# Shaping a nanobody loop against PqqD

The surface this nanobody covers on Microbacterium PqqD, coenzyme PQQ synthesis protein D, consists of a strand and the helices beside it.

Target sequence: MGHSETQQWRIADAVAWTSNSDGIVALDLESETAHPTALLGTAAFIWDELDANGPIDTEHLLRNIAMAFEVGVDEIRADVIDLLATLRDGGLATTQVSTTVG

Starting nanobody (VHH): QVQLQESGGGLVQAGGSLRLSCAASGQTDSTNAMGWFRQAPGKEREFVALIDLSGGSTYYADSVQGRFTISRDNAETTVYLQMNSLKPEDTAVYYCAAAKMSGGFSVLVALYWGQGTQVTVSS

Modelled complex:
Amino acid sequence: MGHSETQQWRIADAVAWTSNSDGIVALDLESETAHPTALLGTAAFIWDELDANGPIDTEHLLRNIAMAFEVGVDEIRADVIDLLATLRDGGLATTQVSTTVG
Amino acid sequence: QVQLQESGGGLVQAGGSLRLSCAASGQTDSTNAMGWFRQAPGKEREFVALIDLSGGSTYYADSVQGRFTISRDNAETTVYLQMNSLKPEDTAVYYCAAAKMSGGFSVLVALYWGQGTQVTVSS
């Protein structure tokens, strides 16, 4: 029985954010050069998923988003992965490894 | 990194017009859109308008639709916001933003901001 490793996404530890009717404004508190990042539309929903259900693996996150917007996972995969990379590059989201021992 | 410099703010009477400008400099590899947000005293920063720099598509908040027009120069280094029929509730600091937009407007992340320019609309 081998080990299975799943990469999970979560909001980074030192992030503060606020919500309004337009979306989310988030800030990495440890970056001296960071500016706020505004997340609107589906990006705000994805942030809320990370807040509510993180740490969460990419495929599970994709299923949640696809279900909520009544679309196919394949229709949104590239956009969601790109958003997650953007959030990681900006210090707002990070990944961790979850190991499943079977 | 992107550096953004706003100009054109000021004091104007209700019903009047102003034109804001935002000049972008630096490396823009991670952004494909530019636009405007605003923040009134005691309120959160809110979306105003955005232009997709690749296709030229424009997007507006409901509160400004039909009154404000976003545009860009041919070199795509300067973005303008023409604000007509201004109301006292348009009073705010206006921030230029450089953003990453994918899936049309469905996924929008504003990553870089200018220092802001004050717009004050008197009744």
């Amino acid at each position: 029985m081998g080990h299975s490793e799943t990469q999970q996404w979560r909001i980074a530890d030192a992030v503060a954010w606020t919500s309004n009717s337009d979306g989310i404004v988030a800030l990495d508190l440890e970056s001296e050069t960071a500016h706020p990042t505004a997340l609107l539309g589906t990006a705000a929903f994805i942030w809320d998923e990370l807040d509510a259900n993180g740490p969460i693996d990419t495929e599970h996150l994709l299923r949640n988003i696809a279900m909520a917007f009544e679309v196919g996972v394949d229709e949104i995969r590239a956009d969601v992965i790109d958003l997650l990379a953007t959030l990681r590059d900006g210090g707002l989201a990070t990944t961790q490894v979850s190991t499943t021992v079977g | 990194q992107v550096q953004l410099q706003e100009s054109g703010g000021g004091l104007v009477q209700a019903g009047g017009s102003l034109r804001l400008s935002c000049a972008a400099s630096g490396q823009t590899d991670s952004t494909n859109a530019m636009g405007w947000f605003r923040q009134a005293p005691g309120k959160e920063r809110e979306f105003v308008a955005l232009i997709d720099l690749s296709g030229g598509s424009t997007y507006y908040a409901d509160s400004v639709q039909g009154r404000f027009t976003i545009s860009r120069d041919n070199a795509e280094t300067t973005v303008y916001l023409q604000m007509n029929s201004l109301k006292p509730e348009d009073t705010a600091v206006y921030y230029c933003a450089a953003a990453k937009m994918s899936g049309g407007f469905s996924v929008l992340v504003a990553l870089y901001w200018g220092q802001g320019t004050q717009v004050t609309v008197s009744s």

Residues are numbered sequentially along each chain, not by an antibody scheme. No binding was measured: every structure and outcome here is a computed prediction.

At the start, the binder's CDR3 runs along the target strand, pairing backbones with A38 and L40. Binder V107 rests against the target's helical residues T42 and L83, and binder K100 forms a salt bridge with target D82. Framework residues F37, F47 and W113 add packing. Each mutant is built on the best design so far, the incumbent, and compared with it.

## 1. S106->L + A110->Y

The grip of the S106->L + A110->Y mutant on the target is predicted to loosen. In the incumbent, S106 makes a backbone hydrogen bond to target T42, and A110 pairs with target A38. The mutant has no reliable pose. Tyrosine may be too large beside the strand, but the two mutations cannot be judged separately.

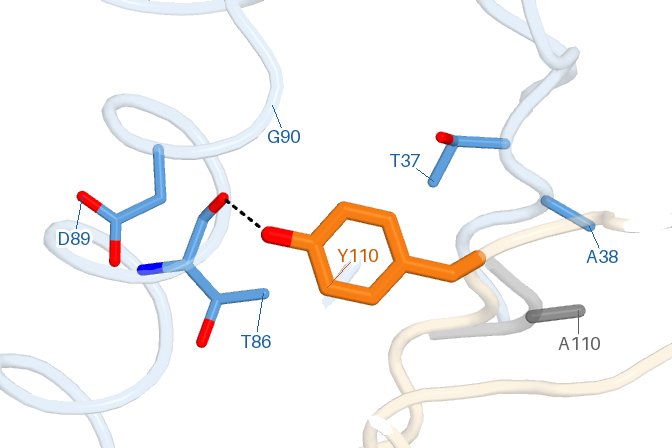
Binder A110->Y, with the old side chain in gray, the new one in orange, and target residues including T37, A38 and T86 in blue. Throughout, dashed lines are the polar contacts of just the one model drawn; a bond that most other predictions lack is treated as absent in the text.

## 2. V107->E + L108->Y

Under V107->E + L108->Y, predicted binding is worse. Binder V107 lies against target T42 and L83, while L108 both pairs with and leans on target L40. The model cannot place the mutant with confidence. A carboxylate probably suits the largely nonpolar site at 107 poorly, though the tyrosine may also contribute.

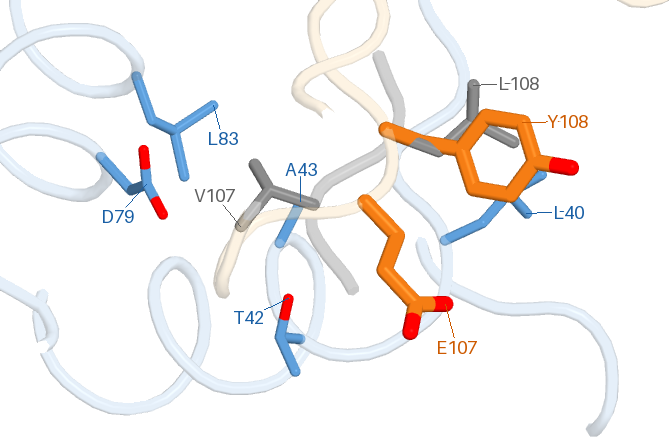
Binder V107->E + L108->Y beside target L40, T42 and L83.

## 3. T31->I + A99->T

Predicted binding places T31->I + A99->T below the incumbent. Neither binder T31, in CDR1, nor A99, in CDR3, touches the target consistently, yet the mutant's pose is uncertain. The contacts do not explain this loss.

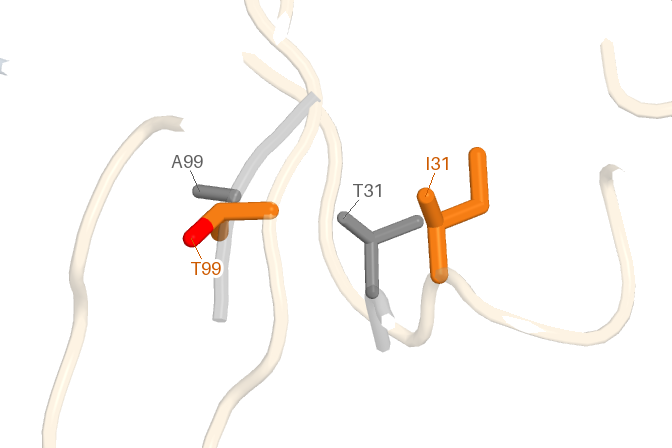
Binder T31->I + A99->T laid onto the incumbent's pose, with no target residue near enough to draw.

## 4. V109->S + A110->W

The mutant V109->S + A110->W shows a loss in predicted affinity. Binder V109 covers target L39, next to the pairing of A110 with target A38. No dependable pose emerges. Serine offers leucine little nonpolar surface and tryptophan may crowd the strand, so either could be responsible.

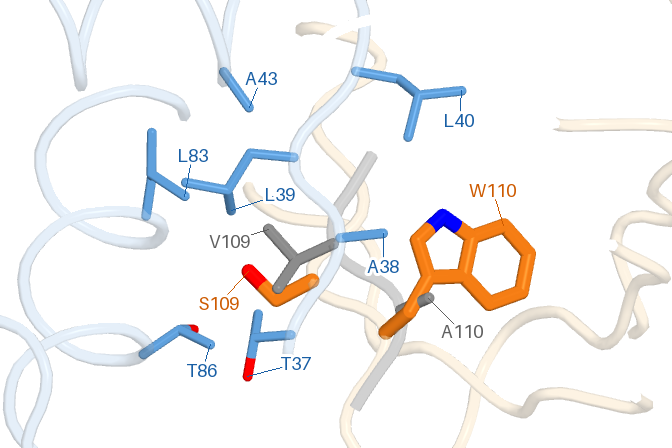
Binder V109->S + A110->W laid onto the incumbent's pose, near target A38 and L39.

## 5. S102->L + G103->L + V109->D

Carrying S102->L + G103->L + V109->D, the binder is expected to underperform the incumbent. Binder S102 grazes target D79 and D82, and G103 grazes D79. The mutant finds no convincing pose, possibly because it brings leucines toward these acids and a charge toward target L39. Losing glycine may also restrict the loop.

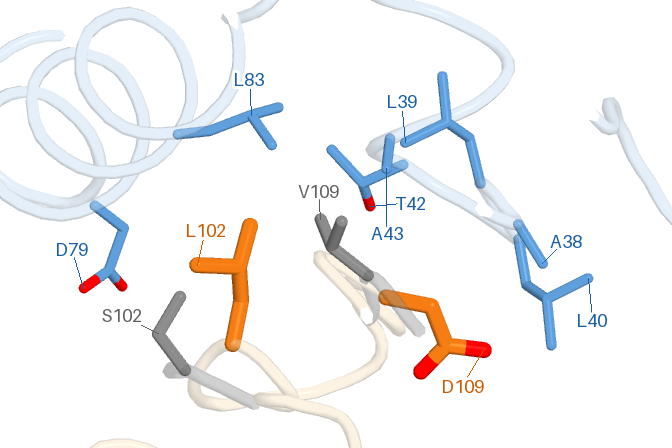
Binder S102->L and V109->D near target L39, D79 and L83.

## 6. K100->D + F105->L

With K100->D + F105->L, the modelled grip weakens. Binder K100 supplies the salt bridge to target D82 and a hydrogen bond to target T86, while F105 has no stable contact in the incumbent. The mutant's placement is unreliable. Aspartate would turn attraction to D82 into repulsion, a plausible cause, although F105->L is not ruled out.

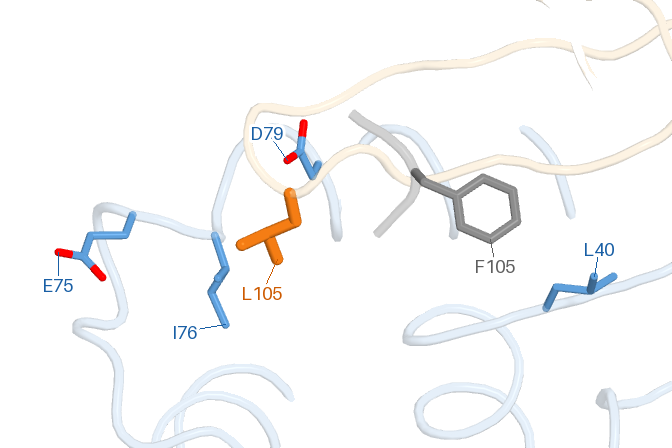
Binder F105->L laid onto the incumbent's pose, near target E75, I76 and D79.

## 7. S106->F + A110->T

Under S106->F + A110->T, predicted binding is about the same. Binder F106 keeps the bond to target T42, adds backbone pairing with it and rests on target G41. T110 remains paired with target A38 and gains packing and a further hydrogen bond there, while binder V109 reaches target L83. Both replacements appear tolerated, but the added contacts bring no clear benefit, and the starting design remains the incumbent.

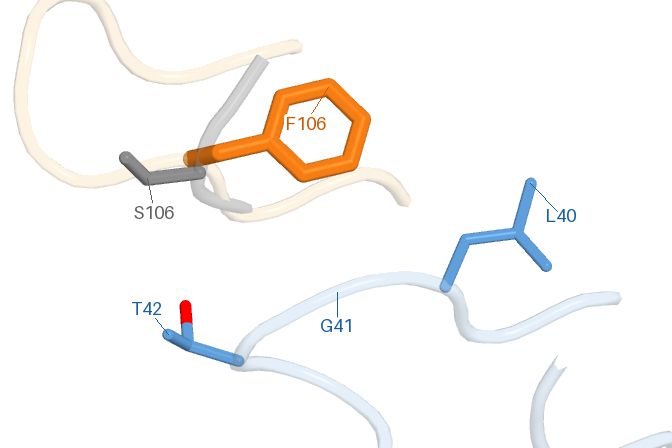
Binder S106->F beside target L40, G41 and T42.

## 8. A99->T + S106->L + A110->E

The prediction ranks A99->T + S106->L + A110->E beneath the incumbent. With no trustworthy pose, the backbone bonds from binder 106 to target T42 and from 110 to target A38 cannot be confirmed. Glutamate may be ill suited to lying against alanine. However, both accompanying mutations also occur in earlier losing mutants, so the cause stays open.

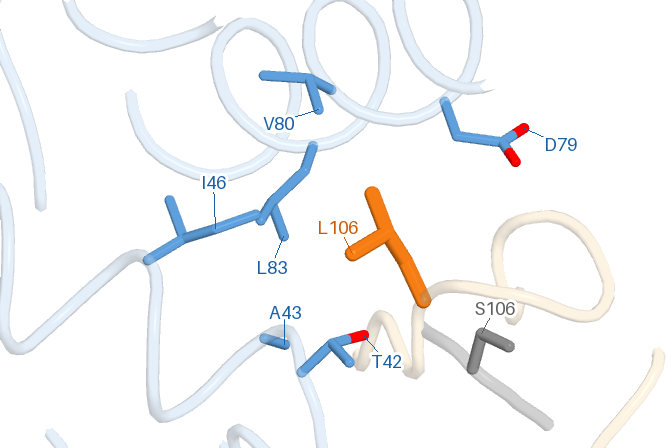
Binder S106->L near target T42, A43 and D79.

## 9. S106->R + A110->V

The mutant S106->R + A110->V gives a large gain in predicted affinity. Binder V110 keeps the pairing with target A38 and now packs against it. R106 adds backbone pairing with target T42 but forms no salt bridge. In the framework, E44 gains hydrogen bonds to target S21, and E46 no longer sits near the like charge of target D22. Binder F37 and F47 give up packing on target A38 and L40, respectively.

Valine favors extended backbones and plausibly suits this strand. Yet mutant 7 makes similar local contacts without a gain, so they cannot be the whole explanation. Both mutations pass into the new incumbent.

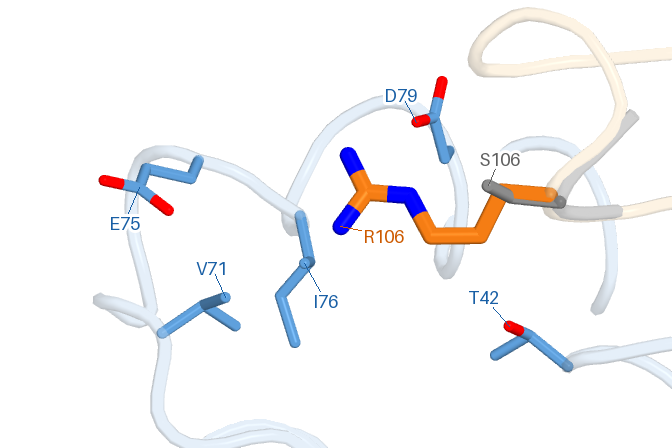
Binder S106->R near target T42, E75 and D79.

## 10. G104->D + V107->W

Bearing G104->D + V107->W, the binder is predicted to outperform the incumbent. Binder W107 keeps valine's contacts with target T42, A43 and L83 and extends to target D82. Binder K100 gains a hydrogen bond and packing with target T86. D104 replaces a glycine that had no lasting contact and sits near the like charge of target D79. The broad indole ring therefore seems the likelier source of the gain, though it is not tested alone. Both mutations are carried forward.

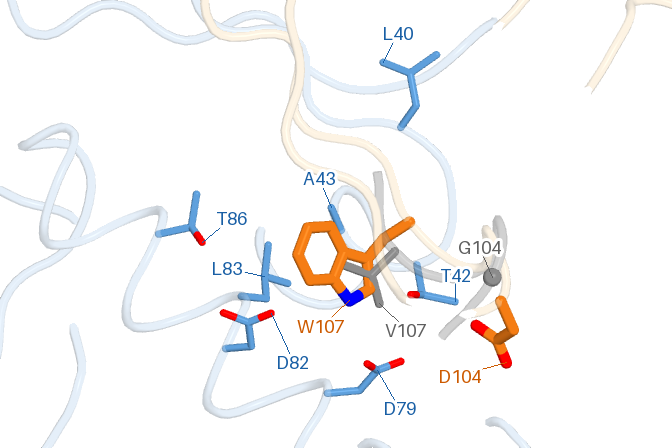
Binder G104->D + V107->W among target T42, A43, D79, D82 and L83.

## 11. D104->G + W107->V + V110->S

The computed grip of D104->G + W107->V + V110->S is much looser. Returning binder 104 to glycine removes the like-charge approach to target D79, but V107 now packs only against target L83. S110 loses the backbone pairing and merely brushes target P36, T37 and A38, while binder E46 again nears target D22.

Apart from S110, this is the sequence of mutant 9. Its weaker hold on the strand suggests that a compact, branched side chain helps seat the backbone at 110.

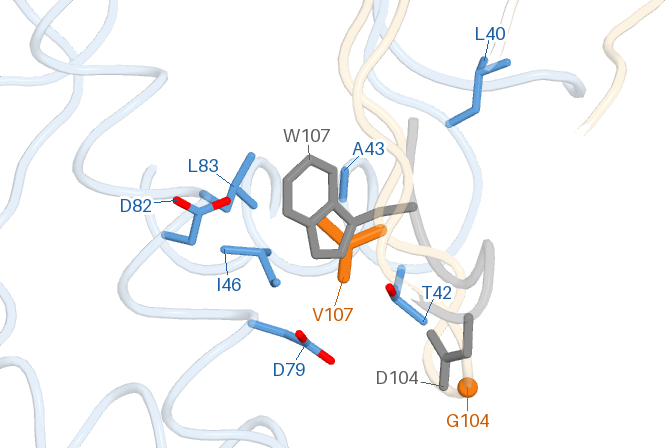
Binder D104->G + W107->V near target T42, D79 and L83.

## 12. R106->N + L108->T + Y112->V

Under R106->N + L108->T + Y112->V, predicted binding is better. Binder N106 preserves the backbone bonds to target T42, so these do not require arginine. T108 stays paired with target L40 and adds packing there, while V112 gives up tyrosine's slight contact with target H35. Binder F47 gains a backbone hydrogen bond to target D22 and W113 packs against target A38, although K100 loses its packing on target T86.

Threonine's preference for strands may help, but no single mutation can take the credit. All three enter the incumbent.

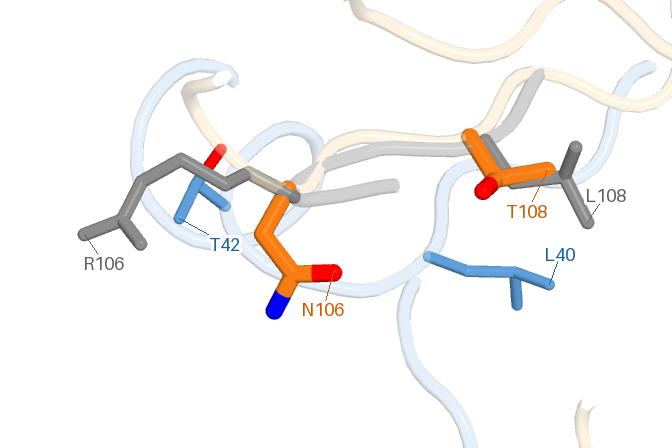
Binder R106->N + L108->T beside target L40 and T42.

## 13. F105->L + V110->I

Modelled binding puts F105->L + V110->I behind the incumbent. Binder F105, which had no stable contact at the start, by now occupies a largely hydrophobic pocket formed by target T42, I46, I65, F69, I76, D79 and V80. Leucine keeps the backbone bonds to T42 and D79 but no longer reaches I46, I65, F69 or V80.

Binder I110 keeps its contacts with target A38 and adds L40, while W113 loses A38. New contacts from binder S102 and D104 to target D79 do not make up the difference. An underfilled pocket is the likeliest explanation.

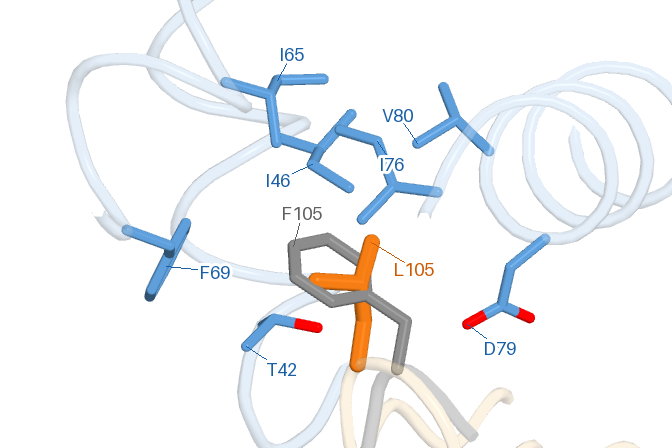
Binder F105->L among target T42, I46, I65, F69, I76, D79 and V80.

## 14. D104->R + F105->H + W107->K

The mutant D104->R + F105->H + W107->K suffers a large loss in predicted affinity, and its pose is unresolved. Arginine at binder 104 might seem a natural partner for target D79. However, histidine brings polarity to the pocket held by F105, and lysine replaces the ring covering target A43 and L83. These changes probably overwhelm any benefit from charge, leaving the value of R104 unknown.

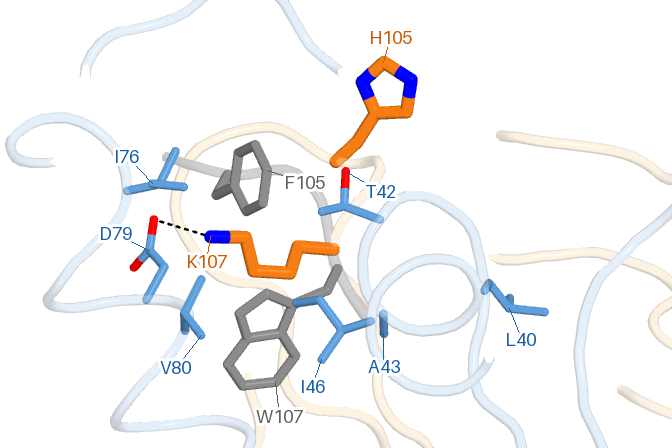
Binder F105->H + W107->K near target T42, I46, I76 and D79.

## 15. W107->I + V109->I

With W107->I + V109->I, the binder is predicted to trail the incumbent. Binder I107 still touches target T42, A43 and L83 and adds I46 and D79. It loses tryptophan's packing on target D82 and its hydrogen bond to the D79 backbone, which an aliphatic side chain cannot make. Binder I109 adds target T37 and L83 to valine's L39 and T86, but D104 and F47 lose their backbone bonds to target D79 and D22. The wider nonpolar contact apparently does not repay the lost hydrogen bonds.

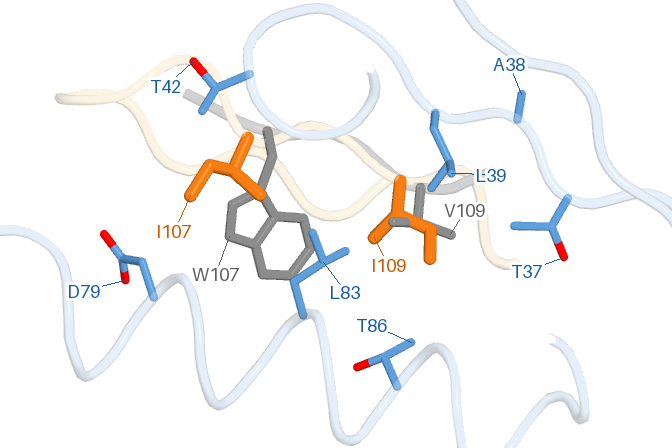
Binder W107->I + V109->I near target L39, T42, D79, L83 and T86.

## 16. K100->R + F105->L + W107->F

The predicted grip of K100->R + F105->L + W107->F slackens greatly. Binder R100 keeps the salt bridge to target D82 but loses the hydrogen bond to target T86. L105 retains only target I76 and D79, losing T42 and the rest of the pocket. F107, which lacks the indole NH, loses the bond to the D79 backbone as well as the packing on D82. Each substitution is chemically conservative, yet each removes an interaction, and the losses probably add up.

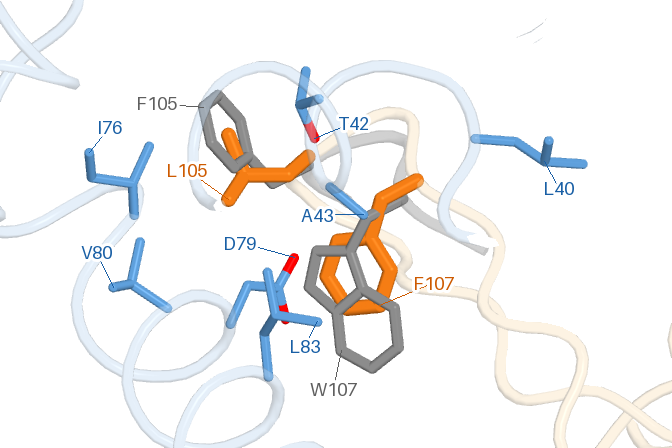
Binder F105->L + W107->F near target T42, I76, D79 and L83.

## What this target wants from a binder

The best design is mutant 12, which has a confidently modelled interface and is predicted to bind far better than the start. It carries G104->D + S106->N + V107->W + L108->T + A110->V + Y112->V.

Final sequence: QVQLQESGGGLVQAGGSLRLSCAASGQTDSTNAMGWFRQAPGKEREFVALIDLSGGSTYYADSVQGRFTISRDNAETTVYLQMNSLKPEDTAVYYCAAAKMSGDFNWTVVLVWGQGTQVTVSS

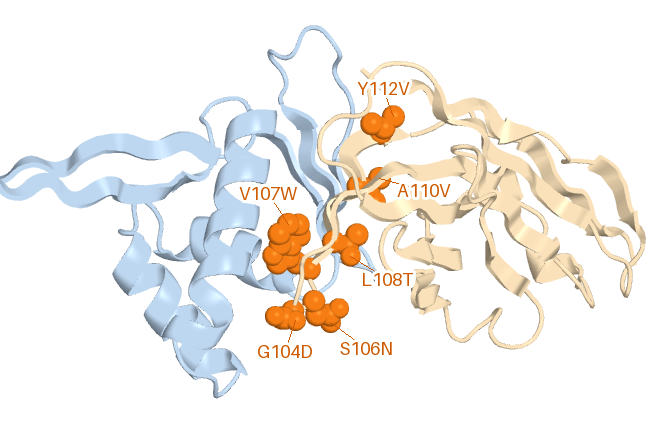
The final complex, with the target in pale blue, the binder in pale orange and side chains that differ from the start as orange spheres.

The predictions favor two aromatic anchors on the binder. F105 fills the pocket lined by target I46, I65, F69, I76 and V80. W107 covers target T42, A43, D82 and L83 and hydrogen-bonds to the D79 backbone.

Along the target strand, they favor compact, beta-branched side chains: T108 paired with target L40, V109 against L39 and V110 paired with A38. Binder K100 supplies the positive charge for target D82, while framework F37, F47 and W113 support the interface. Position 106 binds target T42 through its backbone and accepts varied side chains, although both leucine mutants lose.

The predictions argue against smaller or polar replacements for the anchors, an acid at 100, polar residues at 109, and serine, glutamate or large rings at 110. Because every mutant combines mutations, these preferences are inferences, best supported where the modelled contacts and several outcomes agree.